Nanobody mutations against a DUF2141 domain-containing protein

The target is a DUF2141 domain-containing protein from Pseudomonadota, possibly a single domain of it. Its site combines hydrophobic side chains on strands with several loops and a small helical segment. The binder is a 112-residue nanobody. No experiment lies behind what follows: structures and binding outcomes alike are predictions.

Target sequence: MAVNRPLLIAALSTPLLFAPPATHAADLTLDFQGKGLKGSRILLALYATPDTFMNVERAVAKRLIPAEGNAATVTLQNLTPGRYAVSSFADINGNQTLDTGLLGIPTEPYGFSRDARGRFGPPDFEAAVFDLPPQGAIQTIHLR

Starting nanobody: EVQLVESGGGLVQAGGSLRLSCVASGIDISFYPMAWYRQPPGNERDWVATIRRSHTDYADSVKGRFTVSRDNAKNTLYLQMNSLEPEDTATYYCWDNWHFIWGQGTLVTVSS

Backbone model:
Amino acid sequence: MAVNRPLLIAALSTPLLFAPPATHAADLTLDFQGKGLKGSRILLALYATPDTFMNVERAVAKRLIPAEGNAATVTLQNLTPGRYAVSSFADINGNQTLDTGLLGIPTEPYGFSRDARGRFGPPDFEAAVFDLPPQGAIQTIHLR
Amino acid sequence: EVQLVESGGGLVQAGGSLRLSCVASGIDISFYPMAWYRQPPGNERDWVATIRRSHTDYADSVKGRFTVSRDNAKNTLYLQMNSLEPEDTATYYCWDNWHFIWGQGTLVTVSS
Repeated sequence: MAVNRPLLIAALSTPLLFAPPATHAADLTLDFQGKGLKGSRILLALYATPDTFMNVERAVAKRLIPAEGNAATVTLQNLTPGRYAVSSFADINGNQTLDTGLLGIPTEPYGFSRDARGRFGPPDFEAAVFDLPPQGAIQTIHLR
Repeated sequence: EVQLVESGGGLVQAGGSLRLSCVASGIDISFYPMAWYRQPPGNERDWVATIRRSHTDYADSVKGRFTVSRDNAKNTLYLQMNSLEPEDTATYYCWDNWHFIWGQGTLVTVSS
């Protein structure tokens, strides 16, 4: 006795998972410290990889921020969590730009994340690199 | 005193090649990020290429046609420019990204 059943084809659709976009909301607070910064502006750049380190045209972020007394602070918002390095230079005479403006002689104060310093010129990326977790981070950088 | 002196510019036909040189004095360029920029007539300076240690990078408009290199023994930065186009006409500048020093520039004119 053959029973004809209509075959119900249940299409198993995977529910569309609304994964949040990769978190681009991690905040990085940079706290610059140094003697004689008043009246200057801090030129900073943020780098994500060794290959792009100190190539300002490939920086993830660039800022020119005013110093207040012996300090300056800025928060870079909406960063992807990951590894970063920061370079910074104090523009004491106020004639630098983020593009290719002219800075003074290399005796002006500078600093890198992790307070890294090279023997000659910039440190390696690995010396300056830090983790930015999803909850954010603070990097204190001494300019000298 | 740190100085950067560019040379090798001139007039060249479209499709031609030139090699620019930037001779440095007062520093050892092997320690510092170095770059080439160009300023077309009446325009802003545009980034061309950067070299730091063994890492190189290029603006999209020149990638595959231009090569940045250096000879540390001669303290000289180079820009090899191939397949030149009229749009490459500019004054080319050497840039020291650590000391923030420009060279005087060398003019490249590419004729059709």

Numbering runs sequentially along each chain and follows no antibody scheme. At the start, the binder's CDR1 lies against target F120 to P122, its CDR2 follows the target stretch from D51 to R58, and its CDR3 reaches target L43, F89, Y110 and F112. All mutations are in the binder. Each mutant is compared with the reference, the best design up to that point.

1. How do R52Y and W98M together alter the interaction with the target? Prediction: The interaction is enhanced. In CDR2, Y52 keeps the arginine's contacts with target F53 and M54 and adds P122. In CDR3, M98 stays against target F89, Y110, F112 and P122 but gives up the tryptophan's contacts with M54 and G121. Binder F100 also loses target L103. A tyrosine ring may suit the nonpolar surface better than a charged arginine, but neither mutation can be credited alone. Both enter the reference.

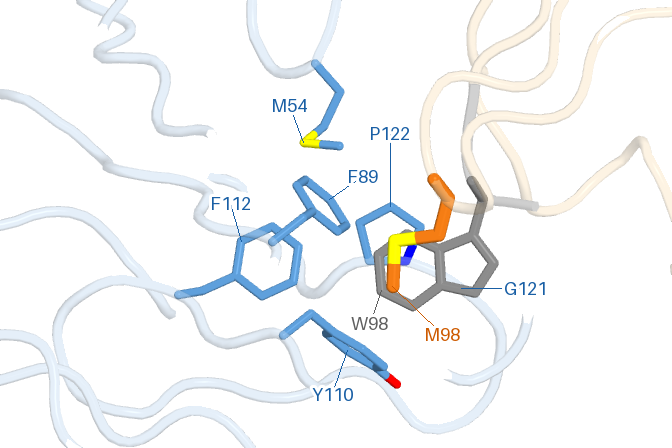
W98M beside target M54, F89, Y110, F112 and P122, with the old side chain gray, the new one orange and target residues blue. The close-ups each come from a single predicted structure, whose polar contacts are dashed; the description keeps to bonds found in a majority of the models.

2. Weaker or stronger: the binder with Y32R? Prediction: Much weaker. The CDR1 tyrosine rests on target G121, whereas arginine finds no lasting partner. Glycine leaves the backbone exposed, and a flat ring probably covers it better than a flexible, charged chain. A new hydrogen bond from binder Y52 to the backbone of target P123 does not compensate, and Y32 stays.

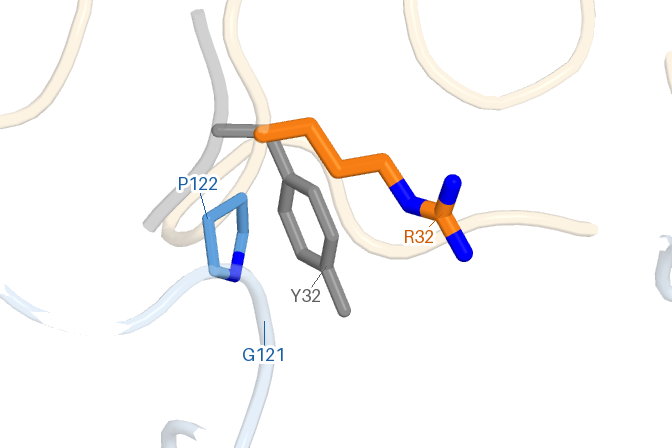
Y32R beside target G121 and P122.

3. Assume N97Q is introduced. Is binding expected to drop? Prediction: No, it rises. In CDR3, N97 touches target V56 and hydrogen-bonds to the backbone of target M54. Glutamine keeps these contacts and adds hydrogen bonds to target Y47 and the V56 backbone, while binder W95 also comes against V56. The extra methylene appears to bring the amide within reach of more partners. Q97 joins the reference.

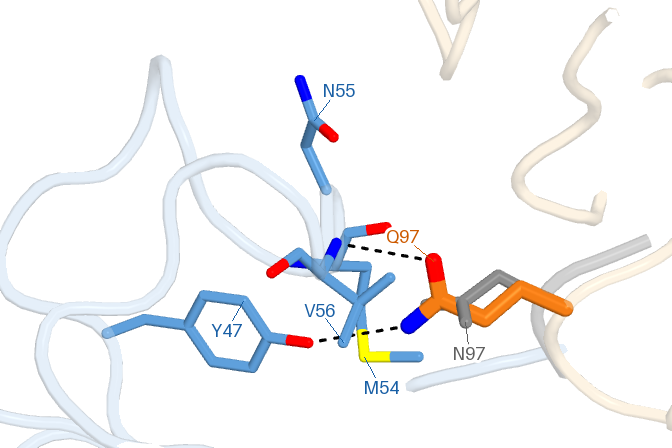
N97Q with target Y47, M54, N55 and V56.

4. True or false: the M98F mutant would outperform the reference in binding the target. Prediction: True. Phenylalanine retains the methionine's contacts with target F89, Y110, F112 and P122 and adds G121. A rigid ring plausibly fits this aromatic pocket more closely. The gain comes although binder D57 loses its hydrogen bond to target N55 and binder R53 sits less snugly against target D124. F98 is carried forward.

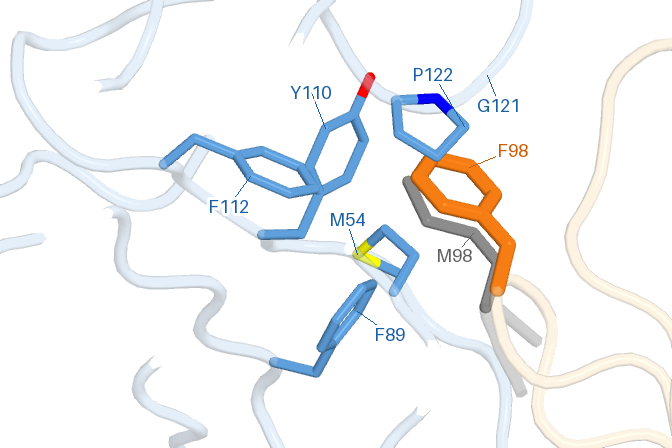
M98F among target F89, Y110, F112, G121 and P122.

5. How does P33T alter the interaction? Prediction: It is greatly diminished. The CDR1 proline touches both target M54 and P122. Threonine keeps M54 and hydrogen-bonds to its backbone, but loses P122. Binder Y52 also loses target P122, and binder Q97 no longer nestles against target M54, although binder Y32 gains contacts with target F120 and P122. Proline may hold a local shape on which its neighbors depend. The reference keeps P33.

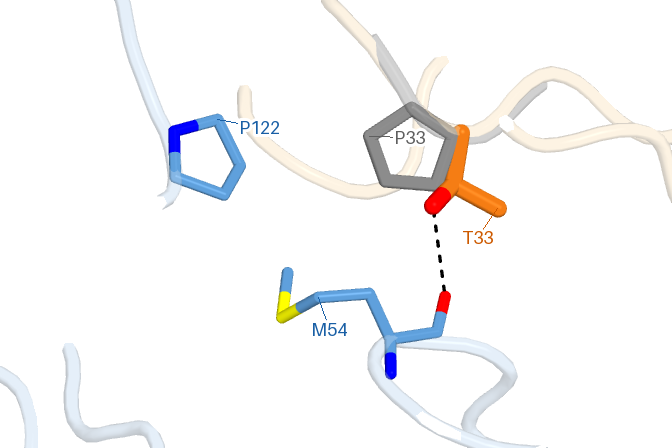
P33T beside target M54 and P122.

6. Weaker or stronger: the binder with F98L? Prediction: Far weaker. Leucine still meets target F89, Y110, G121 and P122, but not F112. Contacts gained elsewhere by binder Y32, Y52 and D57 do not make up the difference. The shorter, branched side chain probably underfills the pocket, since tryptophan, methionine and phenylalanine all reach target F112. F98 remains.

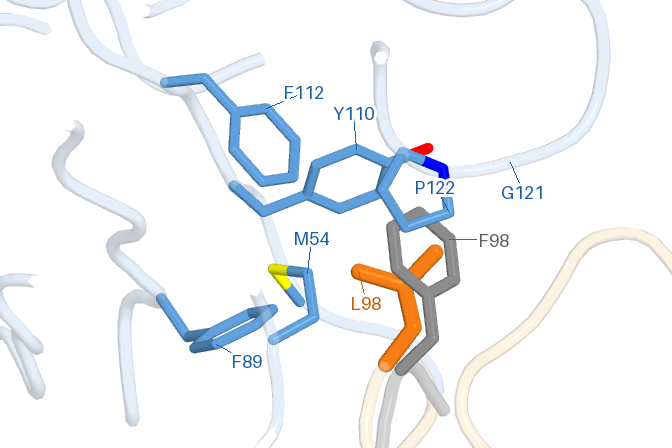
F98L among target F89, Y110, F112, G121 and P122.

7. Suppose H55F is introduced. Is binding expected to drop? Prediction: No, it stays about level. The CDR2 histidine lies against target D51 in the helical segment. Phenylalanine touches both target D51 and P50, and binder Y32 picks up target F120. The added contacts bring no clear benefit, which suggests that either ring serves here. The reference is unchanged.

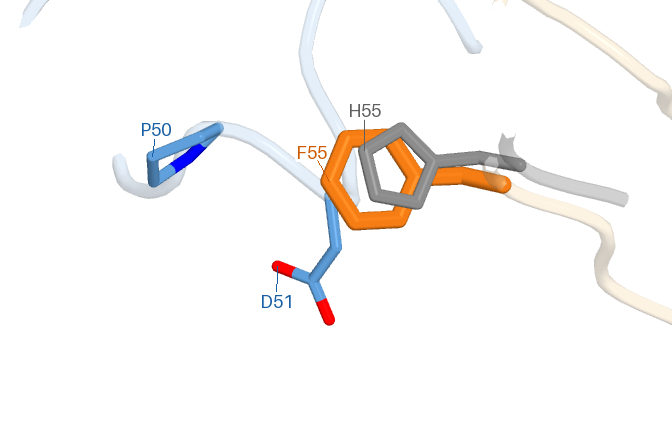
H55F beside target P50 and D51.

8. True or false: the mutant with R53F and I101V would bind better than the reference. Prediction: False, it falls far short. In CDR2, F53 still touches target D124 but cannot form the arginine's salt bridge. In CDR3, I101 has no stable contact, and valine only grazes target G104. Binder Y32 and Y52 gain contacts, while binder P33, W95 and F98 lose some. Leaving the aspartate without its countercharge is a likely cost, though the two mutations are not separated. Neither is kept.

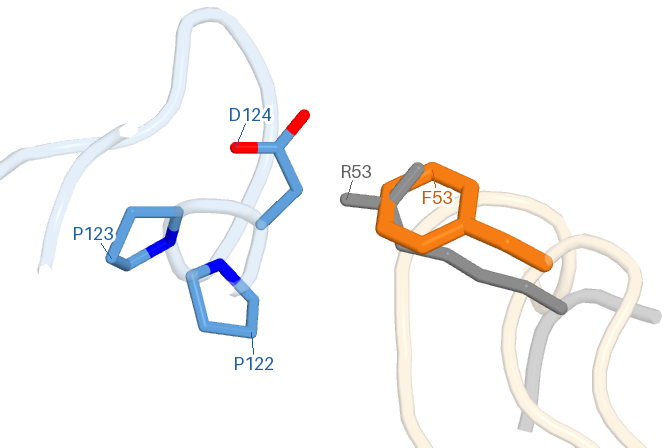
R53F near target P122, P123 and D124.

9. How do Y58N and F98M together alter the interaction? Prediction: It is diminished. Binder position 58, in CDR2, keeps its backbone hydrogen bond to target R58. Methionine at 98 loses the ring's contact with target G121, while binder Y52 gains target F53. F98M reverses the favorable step of mutant 4 and so could account for the decline, leaving the effect of Y58N uncertain. The reference stands.

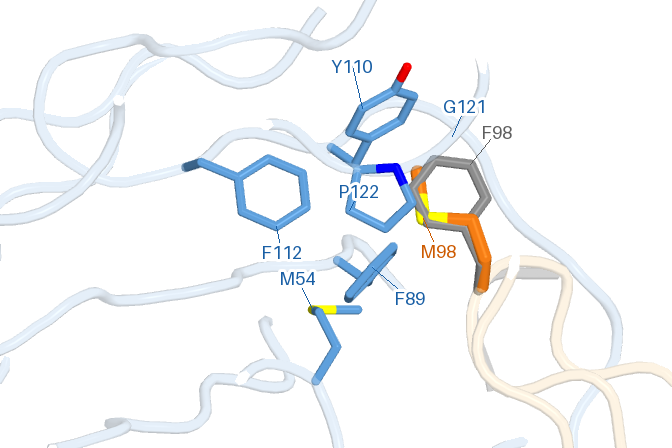
F98M among target F89, Y110, F112, G121 and P122.

10. Weaker or stronger: the binder with Y52D? Prediction: Weaker. Tyrosine lies against target M54 and P122, whereas aspartate only brushes target F53 and M54. A short, charged side chain presumably covers this nonpolar patch poorly and is costly to take out of water. New contacts from binder Y32, D57 and F100 do not offset the loss, so Y52 stays.

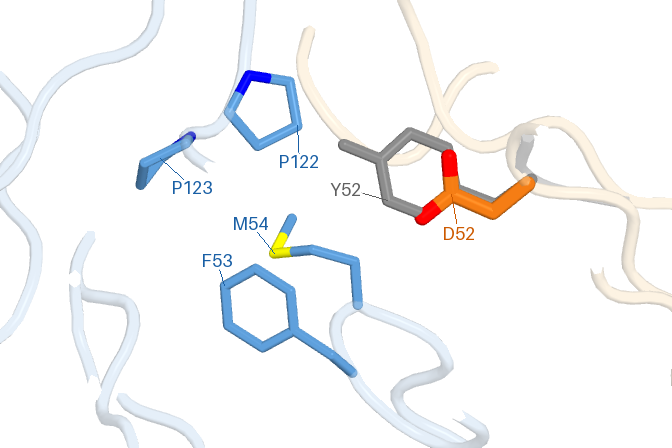
Y52D with target F53, M54, P122 and P123.

11. Assume F100R is introduced. Is binding expected to drop? Prediction: Yes, sharply. The CDR3 phenylalanine sits on the target's strand residues L43 and F89. Arginine leaves both and makes only glancing contact with target P106 and T107. The binder shifts, drawing its Y32 against target F120 and P122 while its P33, Q97 and F98 lose contacts. This suggests that F100 is a hydrophobic anchor that helps set the pose, and it is retained.

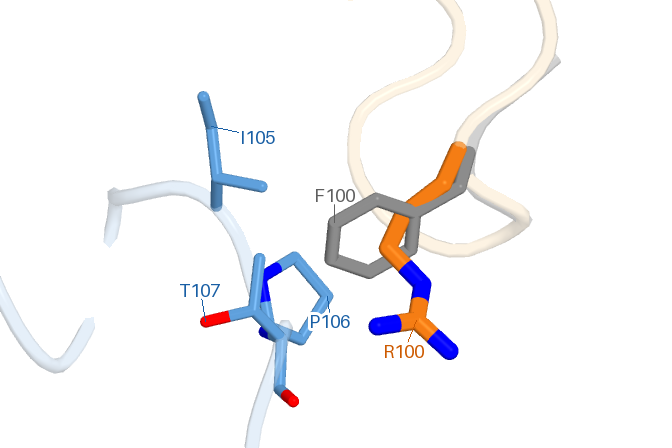
F100R near target I105, P106 and T107, with the old binder laid onto the new pose.

12. True or false: the mutant with R53N and F100L would outperform the reference. Prediction: False, it binds less well. N53 loses the salt bridge to target D124 and finds no regular partner. L100 keeps target F89 but no longer reaches L43. Binder Y32 gains contact with target F120. Either loss could explain the decline, and their shares cannot be told apart. Both mutations are dropped.

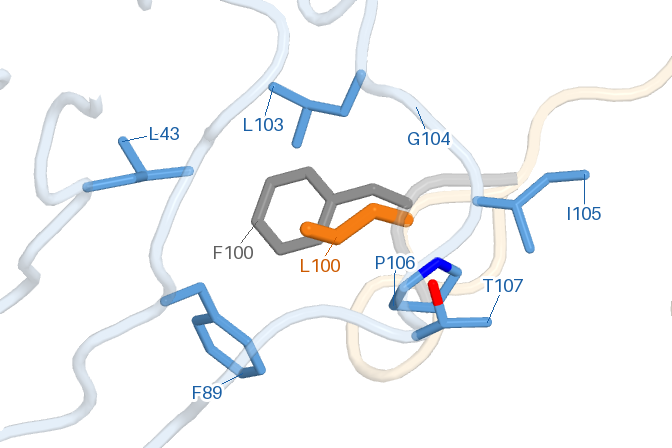
F100L with target L43, F89 and the stretch from L103 to T107.

13. How does Y52H alter the interaction? Prediction: It is left essentially unaltered. Histidine meets target M54 and P122 just as tyrosine does. Taken with the aspartate result, this suggests that a flat ring matters more here than the tyrosine hydroxyl. The reference keeps Y52.

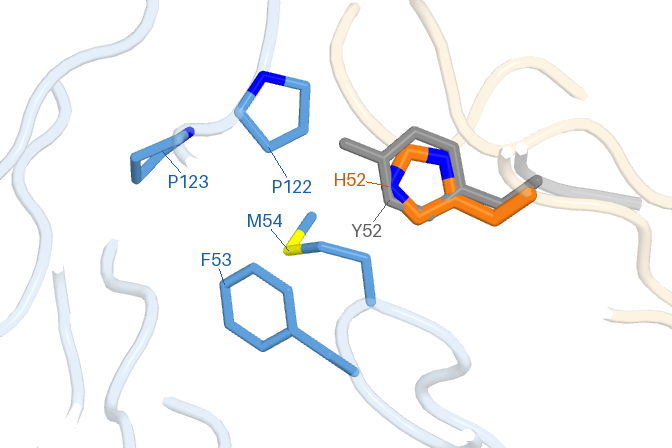
Y52H with target F53, M54, P122 and P123.

14. Weaker or stronger: the binder with D57R and I101V? Prediction: Much weaker. In the reference, D57 of CDR2 lies against target R58 and forms a salt bridge with it, while binder I101 makes no lasting contact. The mutant cannot be placed reliably on the target, so its contacts are unknown. Repulsion between the two arginines is a plausible cause. However, I101V appears in mutant 8 as well and is never tried alone, so it may contribute. Neither mutation is adopted.

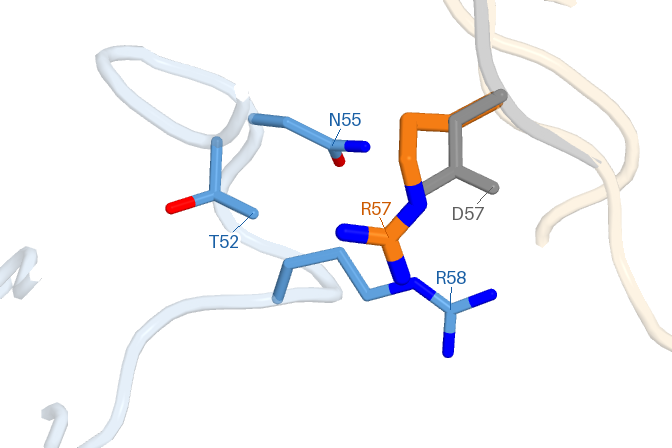
D57R near target T52, N55 and R58, with the mutant laid onto the reference pose.

15. Suppose Y58M is introduced. Is binding expected to drop? Prediction: No, it holds roughly level. Methionine makes the same backbone hydrogen bond to target R58 as tyrosine, and as asparagine does in mutant 9. That bond seems indifferent to the side chain. The reference keeps Y58.

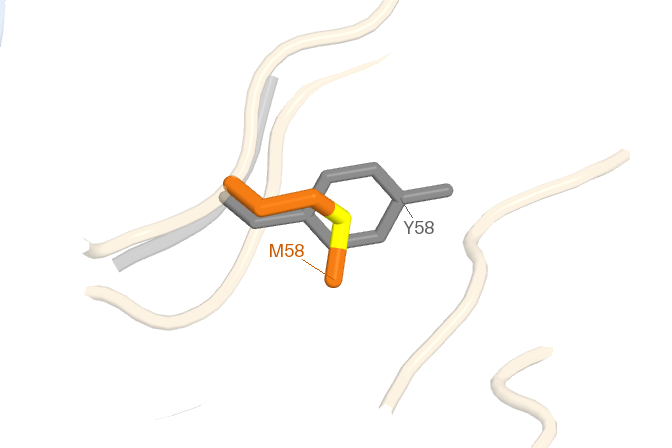
Y58M, with no target residue close enough to be drawn.

The best design overall is mutant 4, which differs from the start by R52Y, N97Q and W98F. It is predicted to bind far better than the starting nanobody, and its interface is modelled with confidence.

Final nanobody: EVQLVESGGGLVQAGGSLRLSCVASGIDISFYPMAWYRQPPGNERDWVATIYRSHTDYADSVKGRFTVSRDNAKNTLYLQMNSLEPEDTATYYCWDQFHFIWGQGTLVTVSS

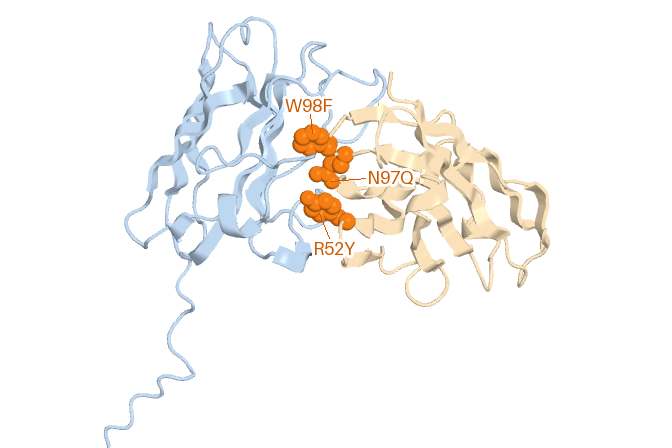
The final complex, with the target pale blue, the binder pale orange and the side chains that differ from the start shown as orange spheres.

The predictions favor a binder whose CDR3 puts aromatic rings on the target's strands: F98 against target F89, Y110 and F112, and F100 against target L43 and F89. Next to them, binder position 97 does better with glutamine, whose amide reaches target Y47 and the backbone of M54 and V56. On the target's loops, the predictions favor binder Y32 over target G121, and both binder P33 and a ring at 52, tyrosine or histidine, against target M54 and P122. They also support keeping binder R53 opposite target D124 and binder D57 opposite target R58, though that evidence comes only from double mutants. Binder position 55 tolerates phenylalanine and 58 tolerates methionine, without clear gain.

The changes they disfavor in the binder are a charged side chain in place of the ring at 32, 52 or 100, threonine in place of P33, and methionine or especially leucine in place of F98.